# Fitting a nanobody to a helical face of thiamine phosphate pyrophosphorylase

How does a binder grip a surface where charged, polar and nonpolar side chains lie close together? Burying the nonpolar parts can pay, but any polar group covered with them gives up water and needs a new partner. That is the problem on this face of thiamine phosphate pyrophosphorylase from Acidomonas methanolica. All structures and binding effects here come from computation, not from experiment.

Target sequence: MSDPELYFVLPPSFDPVRHMSVLREALELGRPTALRLAVTEEAAARTQATALQHVLRAQDIALILTNLPALARQLDCDGVQLDATSPLLATARKALGEDRQLGIACPPTRDAAMSAGEAGADYIALPPEGADVVRWWGEMMELPTVADPLSTSAEARAMAGAGVDFLTLRIDCTAPDQMRAQIRDWADLRPGRPASARPA

Starting nanobody: EVQLVESGGGLVQPGGSLRLSCAASGFTVSTNIMAWFRQAPGKEREFVAESYPDGNTFYGASVVGRFTMSRDDSKNTVYLQMNSLRAEDTAVYYCAALLLEPEEGFVEYWGQGTLVTVSS

Computed backbone of the complex, before any changes:
């Protein structure tokens, strides 16, 4: 069983001009595998994605949009996350293309997780109430699981203990001291992750 | 019209130093994200350094501690001071700006590049 990876989530209020340098700090500190833009308004998502793409690609961090599969394809992002109830699900794969990730956030039940897999998800996202679903899923299925949303360290520990593949952390660049503390706390759930060879 | 013009490239021995300049026109350096990238023959373009309006600067892992990016707002110019040069630093160095456009989002603007050759 490998340790979970970190998955950052940026709020809609993220402003690339004002916040990008703090975000770069966060990326170096947490070294996430993926980053999702929570913003769903297309013009704002375009602004955030186009500001971030070179930074994320240079660090092999996947860029995921929320509810915008066509924009993800247009900008050559790595994927999109949709809610299980989204009307976009029926056409999401066509809009996104075959080579990009489709994440589905679903209610914390076995039936909902199974339905998300059958809808063509490349990963499923489950809230912390779904720790037992995560454990069951890991024994039965190969698709990765993402713990989303997480509000507390206790929730993150419970989902890590259940064997979730990714822990989400909402990154608030307007509160950098709190952000750094949260990243370190989440990173401690991944003992054995090596320090970057280059920060020193 | 946005233009970025690099200068200062040349031939240098290993262990030597060079200072690259990038003169910008058509926008204001002090309020925008500025960057240096490089491309060695047969390789993909590699991130070197990026400077933000708040004064913070970030470096690629291969150059941190050896290269320093700076800005002179009065001349609308950015610099890359390259010290302790190695053969693997041989590349064409590009200045870049990331500018917000109303309907496109941030768009990358690139200079033509200046060649740096590190050879004995």
């Amino acid at each position: 069983m490998s340790d979970p990876e970190l998955y950052f989530v940026l709020p809609p209020s993220f402003d690339p001009v004002r916040h990008m340098s703090v975000l770069r700090e966060a990326l170096e500190l947490g070294r996430p595998t993926a980053l999702r833009l929570a913003v769903t308004e297309e013009a704002a998502a375009r602004t955030q994605a186009t500001a971030l793409q070179h930074v994320l690609r240079a660090q092999d961090i996947a860029l995921i949009l929320t509810n915008l599969p066509a924009l993800a394809r247009q900008l050559d992002c790595d994927g999109v996350q949709l809610d299980a109830t989204s009307p976009l699900l029926a056409t999401a794969r066509k809009a996104l293309g075959e080579d990009r990730q489709l994440g589905i956030a679903c209610p914390p039940t076995r039936d909902a997780a199974m339905s998300a897999g059958e809808a063509g998800a490349d990963y499923i996202a489950l809230p912390p109430e779904g720790a037992d679903v995560v454990r069951w899923w890991g024994e039965m299925m190969e698709l990765p699981t993402v713990a989303d949303p997480l509000s507390t360290s206790a929730e993150a520990r419970a989902m890590a203990g259940a064997g979730v593949d990714f822990l989400t952390l909402r990154i608030d660049c307007t509160a950098p001291d709190q952000m750094r503390a949260q990243i370190r706390d989440w990173a401690d759930l991944r003992p054995g992750r090596p320090a970057s060879a280059r920060p020193a | 019209e946005v233009q970025l013009v690099e200068s200062g490239g040349g031939l240098v021995q290993p262990g030597g130093s060079l200072r690259l300049s990038c003169a910008a026109s058509g926008f204001t350096v002090s309020t925008n994200i500025m960057a240096w990238f490089r491309q060695a023959p047969g390789k993909e373009r590699e991130f070197v350094a990026e400077s933000y309006p708040d004064g913070n600067t970030f470096y690629g892992a291969s150059v941190v501690g050896r290269f320093t990016m700076s800005r002179d707002d009065s001349k609308n110019t950015v610099y890359l001071q390259m010290n302790s040069l190695r053969a693997e630093d041989t590349a064409v160095y590009y200045c870049a700006a990331l500018l917000l456009e109303p309907e496109e989002g941030f768009v990358e603007y690139w200079g033509q590049g200046t060649l740096v050759t590190v050879s004995s």

Numbering runs sequentially along each chain, with no antibody scheme. At the start, the binder's CDR2 lies against target M20, S21 and R24, reaching H54, while framework F47 also rests on R24. In CDR3, binder L98 and F106 cover the area around target A51. Each design edits the template, meaning the best design so far.

## CDR2 and the surface around target R24

What does E50→R do in CDR2? It is predicted to weaken binding greatly. Binder E50 forms a salt bridge with target R24 and a hydrogen bond to H54, whereas the variant has no reliable pose. A long, positive side chain is probably repelled by R24.

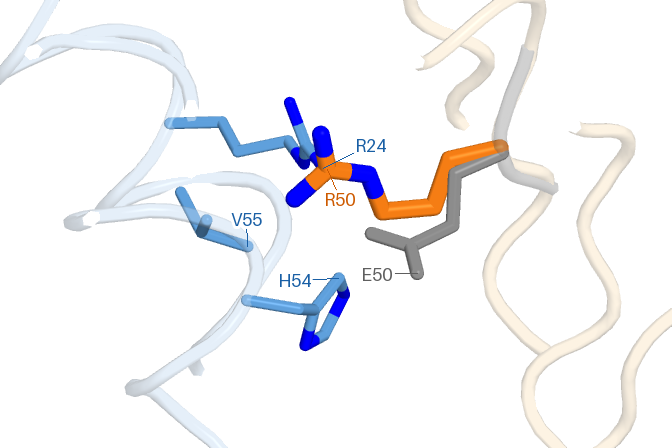
E50→R is overlaid on the template's pose near target R24, H54 and V55, with the old side chain gray, the new one orange and target residues blue. These views use one predicted model apiece and draw its polar contacts as dashes; only those that persist from model to model count as bonds in the text.

How does Y52→Q + G105→D fare? The pair is expected to reduce affinity sharply. Binder Y52 lies on target M20, S21 and R24 and hydrogen-bonds to R24, while G105 in CDR3 grazes R46, T47 and T50. No dependable pose emerges, and either the lost ring or the added acid could be responsible.

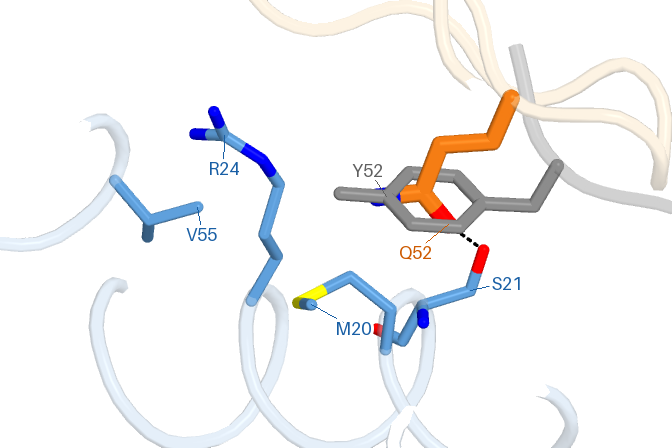
Y52→Q is shown with target M20, S21, R24 and V55.

## CDR3 along the helix from target R46 to H54

What happens with E104→D? Predicted binding is essentially unchanged, and the template stays. Both acids only brush target R46 and T50, so their length seems to matter little. Elsewhere, binder F58 loses touch with target E25.

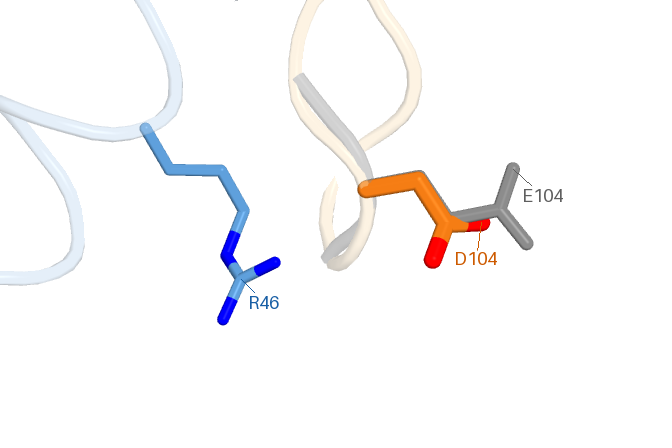
E104→D is shown beside target R46.

And with L98→T? The result is a large predicted loss. Binder L98 rests on target A51, and the threonine variant cannot be placed with confidence. A shorter, more polar side chain may cover this nonpolar spot poorly.

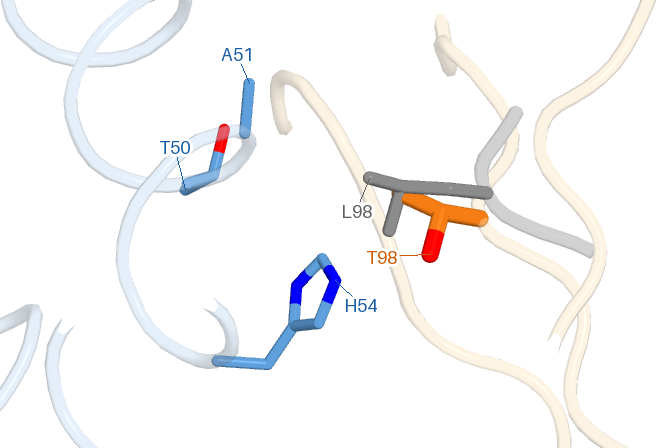
L98→T is shown with target T50, A51 and H54.

What is the effect of E103→L? It is computed to be unfavorable. Either side chain just skims target R46, and binder F58 again leaves target E25. The contacts explain little, though glutamate may offer a loose attraction to R46 that leucine cannot.

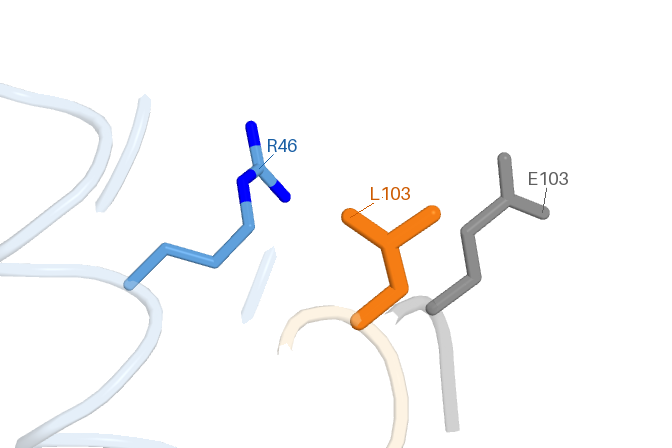
E103→L is shown near target R46, with the old binder overlaid on the new pose.

## The ring pocket near target T50 and its neighbors

What comes of E50→H + F106→H? Together they are predicted to weaken binding severely, and no trustworthy pose remains. In the template, binder F106 nestles among target P16, V17, T47, T50 and A51, with a backbone hydrogen bond to T50. Histidine is smaller and more polar, which may suit that pocket badly, but the acid facing target R24 disappears at the same time.

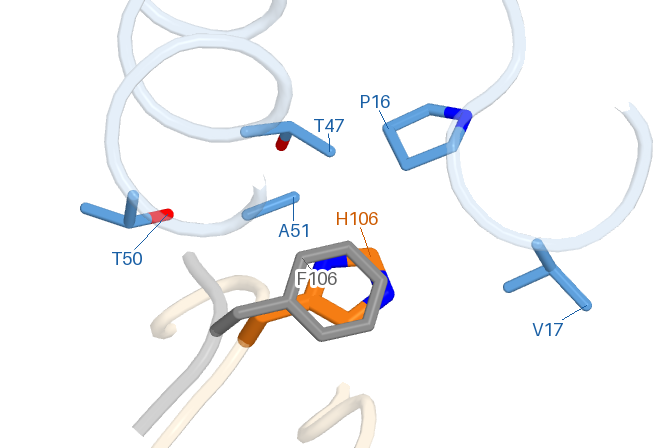
F106→H is overlaid on the template's pose among target P16, V17, T47, T50 and A51.

How about L98→D + F106→L? This pair is computed to be strongly unfavorable, with no convincing pose. Both binder positions normally touch target A51. Aspartate brings charge to a nonpolar contact and leucine lacks the broad face of a ring, so either edit could do the damage.

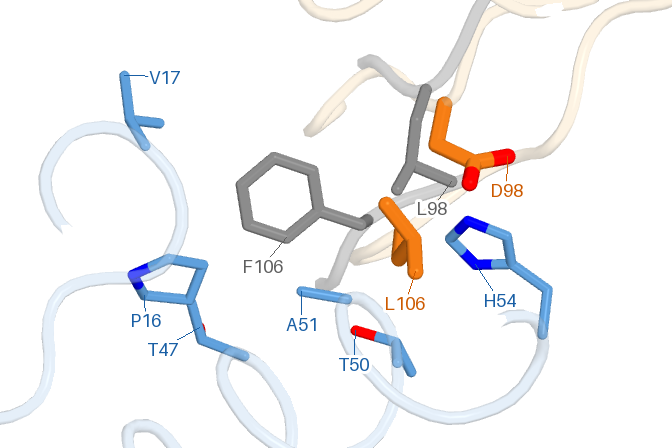
L98→D + F106→L is overlaid on the template's pose near target P16, V17, T47, T50, A51 and H54.

## The aromatic side chains of CDR2

What does Y52→W do? It is expected to reduce affinity. Tryptophan keeps target M20 but trades S21 and R24, including the hydrogen bond, for P16 and V17. Binder D54 also loses its hydrogen bond to target S21, F58 leaves target E25, and F106 leaves target P16. The bulkier ring appears to unsettle its neighbors.

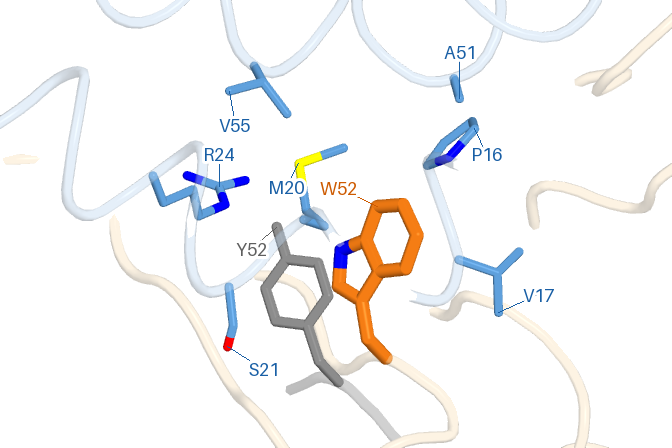
Y52→W is shown with target P16, V17, M20, S21, R24, A51 and V55.

Where does F58→L + E104→N lead? It gives a predicted loss. Binder F58 spreads over target S21, R24, E25 and E28, and leucine retains only R24. N104 brushes the target much as glutamate does, and binder P53 picks up target V17. Reduced coverage at 58 is a plausible cause, though the edits are not tested separately.

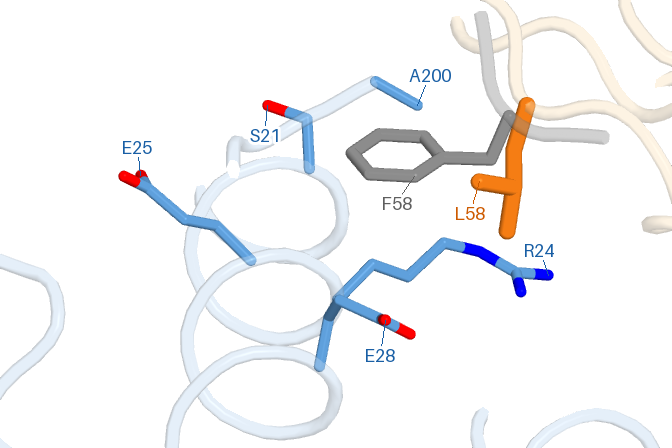
F58→L is shown with target S21, R24, E25 and E28.

What about F58→L + G105→Q? Here the predicted loss is large, and the pose becomes uncertain. The drop is steeper than in the previous design, which shares L58. Glutamine may therefore fit poorly where binder G105 passes target R46, T47 and T50, although the two designs also differ at 104.

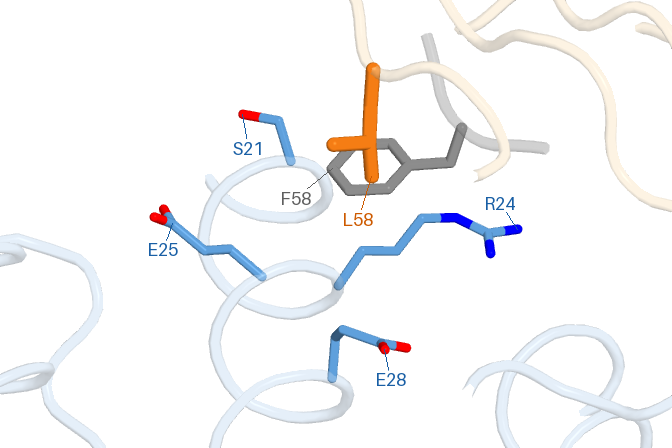
F58→L is shown against target S21, R24, E25 and E28.

## The CDR2 tip and the CDR3 loop

How does N56→G + F106→Y fare? It is predicted to strengthen binding and becomes the template. Glycine gives up binder N56's hydrogen bond to target S21. Y106 keeps target P16, T47, T50 and A51 and the backbone hydrogen bond to T50, while target V17 now meets binder P53 instead. Glycine may ease the CDR2 turn, and tyrosine preserves an aromatic face, but neither can be credited alone.

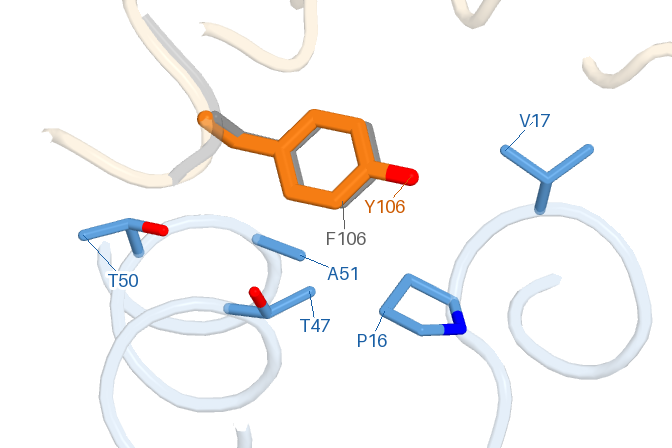
F106→Y is shown among target P16, V17, T47, T50 and A51.

What follows from P53→E + D54→N? Affinity is expected to fall steeply. Binder E53 still reaches target V17, but N54 has no lasting contact where D54 hydrogen-bonds to target S21. Binder Y52 also releases target R24, and E50 no longer lies against target H54. Losing proline's rigidity, aspartate's charge or both may loosen the loop.

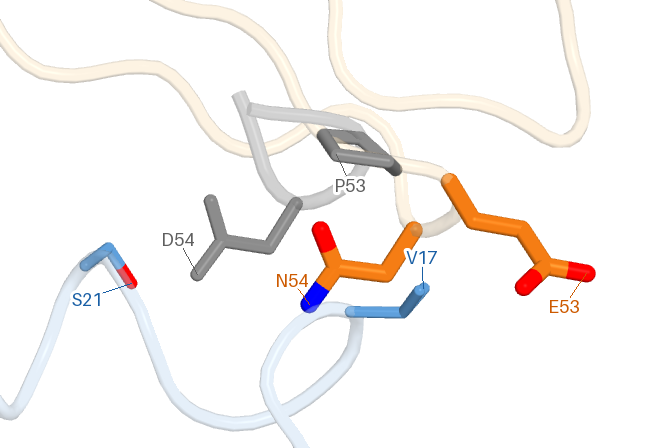
P53→E + D54→N is shown with target V17 and S21.

What does L99→I + Y106→F do? It is computed to be highly unfavorable. Neither leucine nor isoleucine at binder 99 holds a steady target contact. The ring at 106 keeps target P16 and A51 but shifts from T47 and T50 to V17 and M20, losing the backbone hydrogen bond. Phenylalanine makes that bond in the starting design, so the missing hydroxyl may not be the whole explanation.

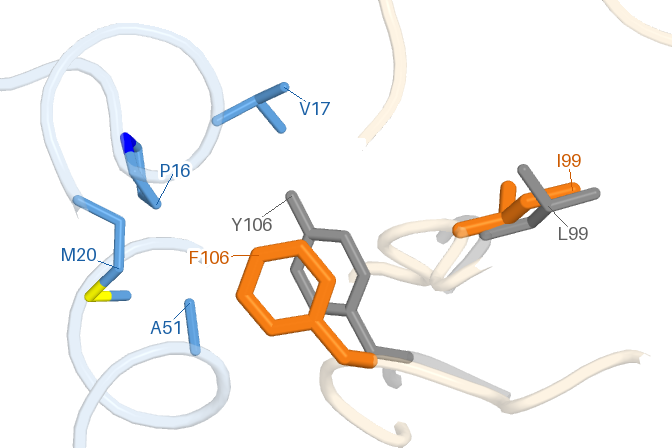
L99→I + Y106→F is shown near target P16, V17, M20 and A51, with the old binder overlaid on the new pose.

And L99→V on its own? It is expected to enhance affinity, and it joins the template. Valine makes no lasting target contact either. Yet binder D54 now lies against target R18 and hydrogen-bonds to the backbone of M20 and S21, while binder Y52 leaves target S21 and L98 leaves target A51. The effect is presumably indirect, with the smaller side chain letting the loops settle differently.

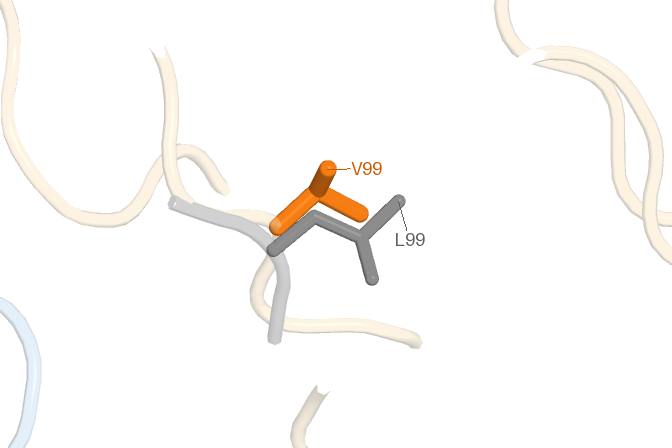
L99→V is shown with no target residue near enough to draw.

What is the effect of D54→S + Y106→L? The pair brings a large predicted loss and no credible pose. Serine is neutral and probably too short to reproduce binder D54's hydrogen bonds at target M20 and S21. Leucine simultaneously removes the ring beside target T50, so the cost cannot be divided between them.

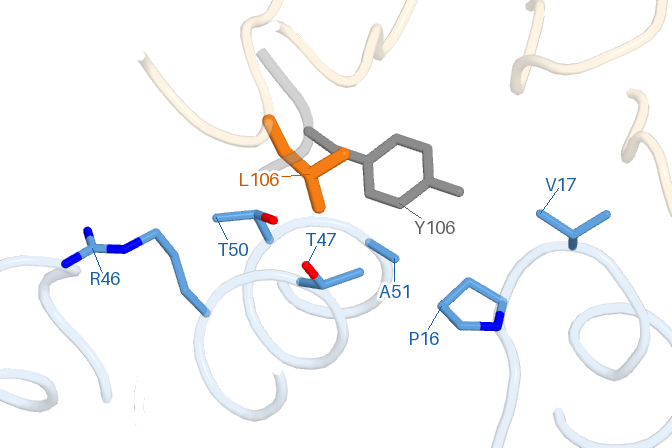
Y106→L is overlaid on the template's pose among target P16, V17, R46, T47, T50 and A51.

## The helix from target R46 to V55

How does L98→V fare? It is predicted to weaken binding substantially. In this template binder L98 leans on target H54, whereas valine only grazes T50. Valine and threonine are both short and branch near the backbone, so their shared result suggests that leucine's reach or shape matters beyond being nonpolar.

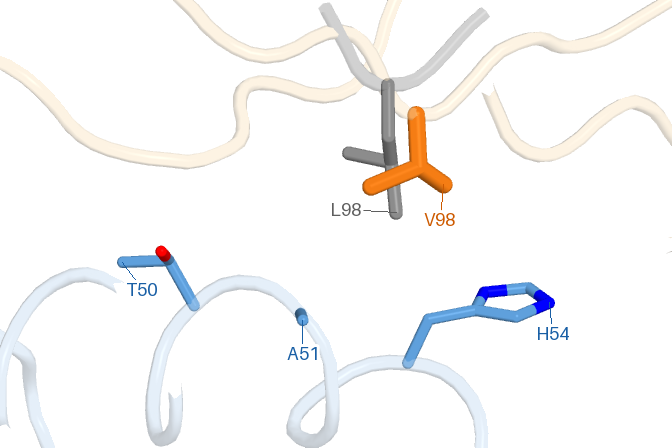
L98→V is shown with target T50, A51 and H54.

What happens with G105→N? It is computed to be very unfavorable. Asparagine presses on target R46 and T50, which glycine merely skims, and the backbone of binder E104 gains hydrogen bonding to target T47. These added contacts do not explain the loss. The loop may need a backbone shape that glycine adopts more easily.

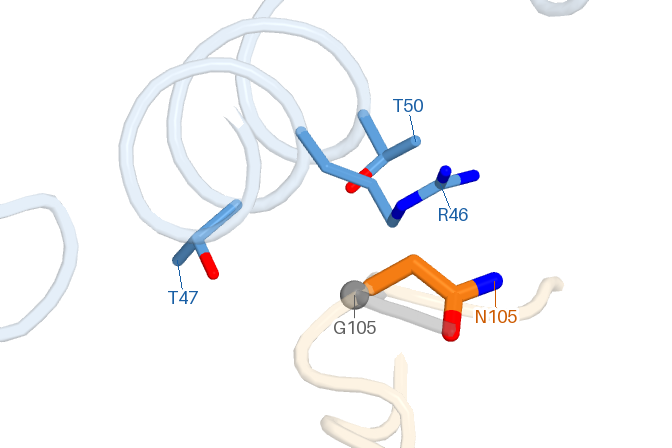
G105→N is shown with target R46, T47 and T50.

What comes of E50→Q + E104→Y? The result is a predicted gain, and both edits are kept. Binder Q50 gives up the salt bridge with target R24, hydrogen-bonds to the backbone of A51 and rests on V55. Y104, like glutamate, only brushes target R46 and T50. Binder I33 gains target A51, and framework F37 and F47 gain target H54, while binder Y52 leaves target R24 and F58 leaves target S21. A neutral amide may let the binder settle closer to this helix, though the edits are not separated.

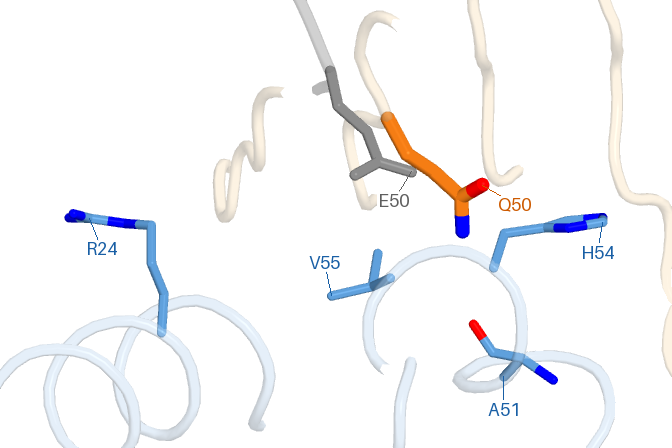
E50→Q is shown with target R24, A51, H54 and V55.

## What this target wants from a binder

The best design carries E50→Q + N56→G + L99→V + E104→Y + F106→Y. It has a confidently modelled interface and is predicted to bind far better than the start.

Final nanobody: EVQLVESGGGLVQPGGSLRLSCAASGFTVSTNIMAWFRQAPGKEREFVAQSYPDGGTFYGASVVGRFTMSRDDSKNTVYLQMNSLRAEDTAVYYCAALVLEPEYGYVEYWGQGTLVTVSS

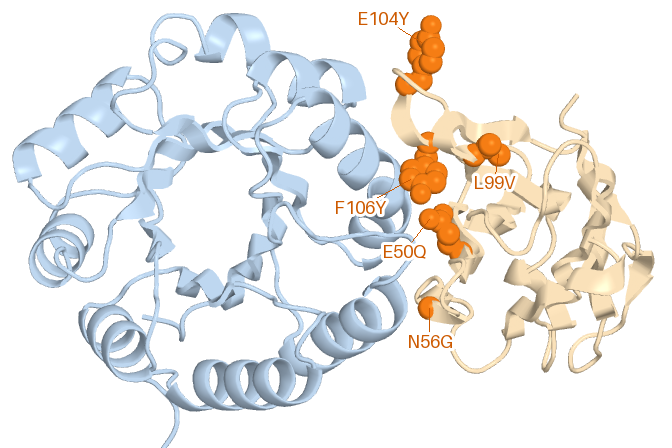
The whole final complex is shown with the target pale blue, the binder pale orange and the side chains that differ from the start as orange spheres.

The predictions favor broad coverage of the target helix from T47 to A58. An aromatic ring at binder 106, tyrosine in the best design, covers target T47, T50 and A51, while its backbone hydrogen-bonds to T50. Binder I33, F37, F47 and L100 add nonpolar cover, and E108 hydrogen-bonds to target H54, although these positions are never varied.

In CDR2, the modelled interface uses glutamine at 50 and tyrosine at 52 to hydrogen-bond to the backbone of target A51, so the starting salt bridge appears dispensable. Binder Y52 and F58 cover target M20 and V55, with F58 also on R24. Binder P53 meets target V17, and D54 engages the backbone of target M20 and S21. Glycine at 56 accompanies a predicted gain.

In CDR3, the predictions favor leucine at 98, valine at 99, glutamate over leucine at 103 and glycine at 105, while 104 seems more tolerant. They argue against arginine at 50, tryptophan at 52, short branched side chains at 98 and asparagine at 105. Replacing P53 or D54, or putting leucine at 58 or 106, also looks risky, though that evidence comes only from paired edits.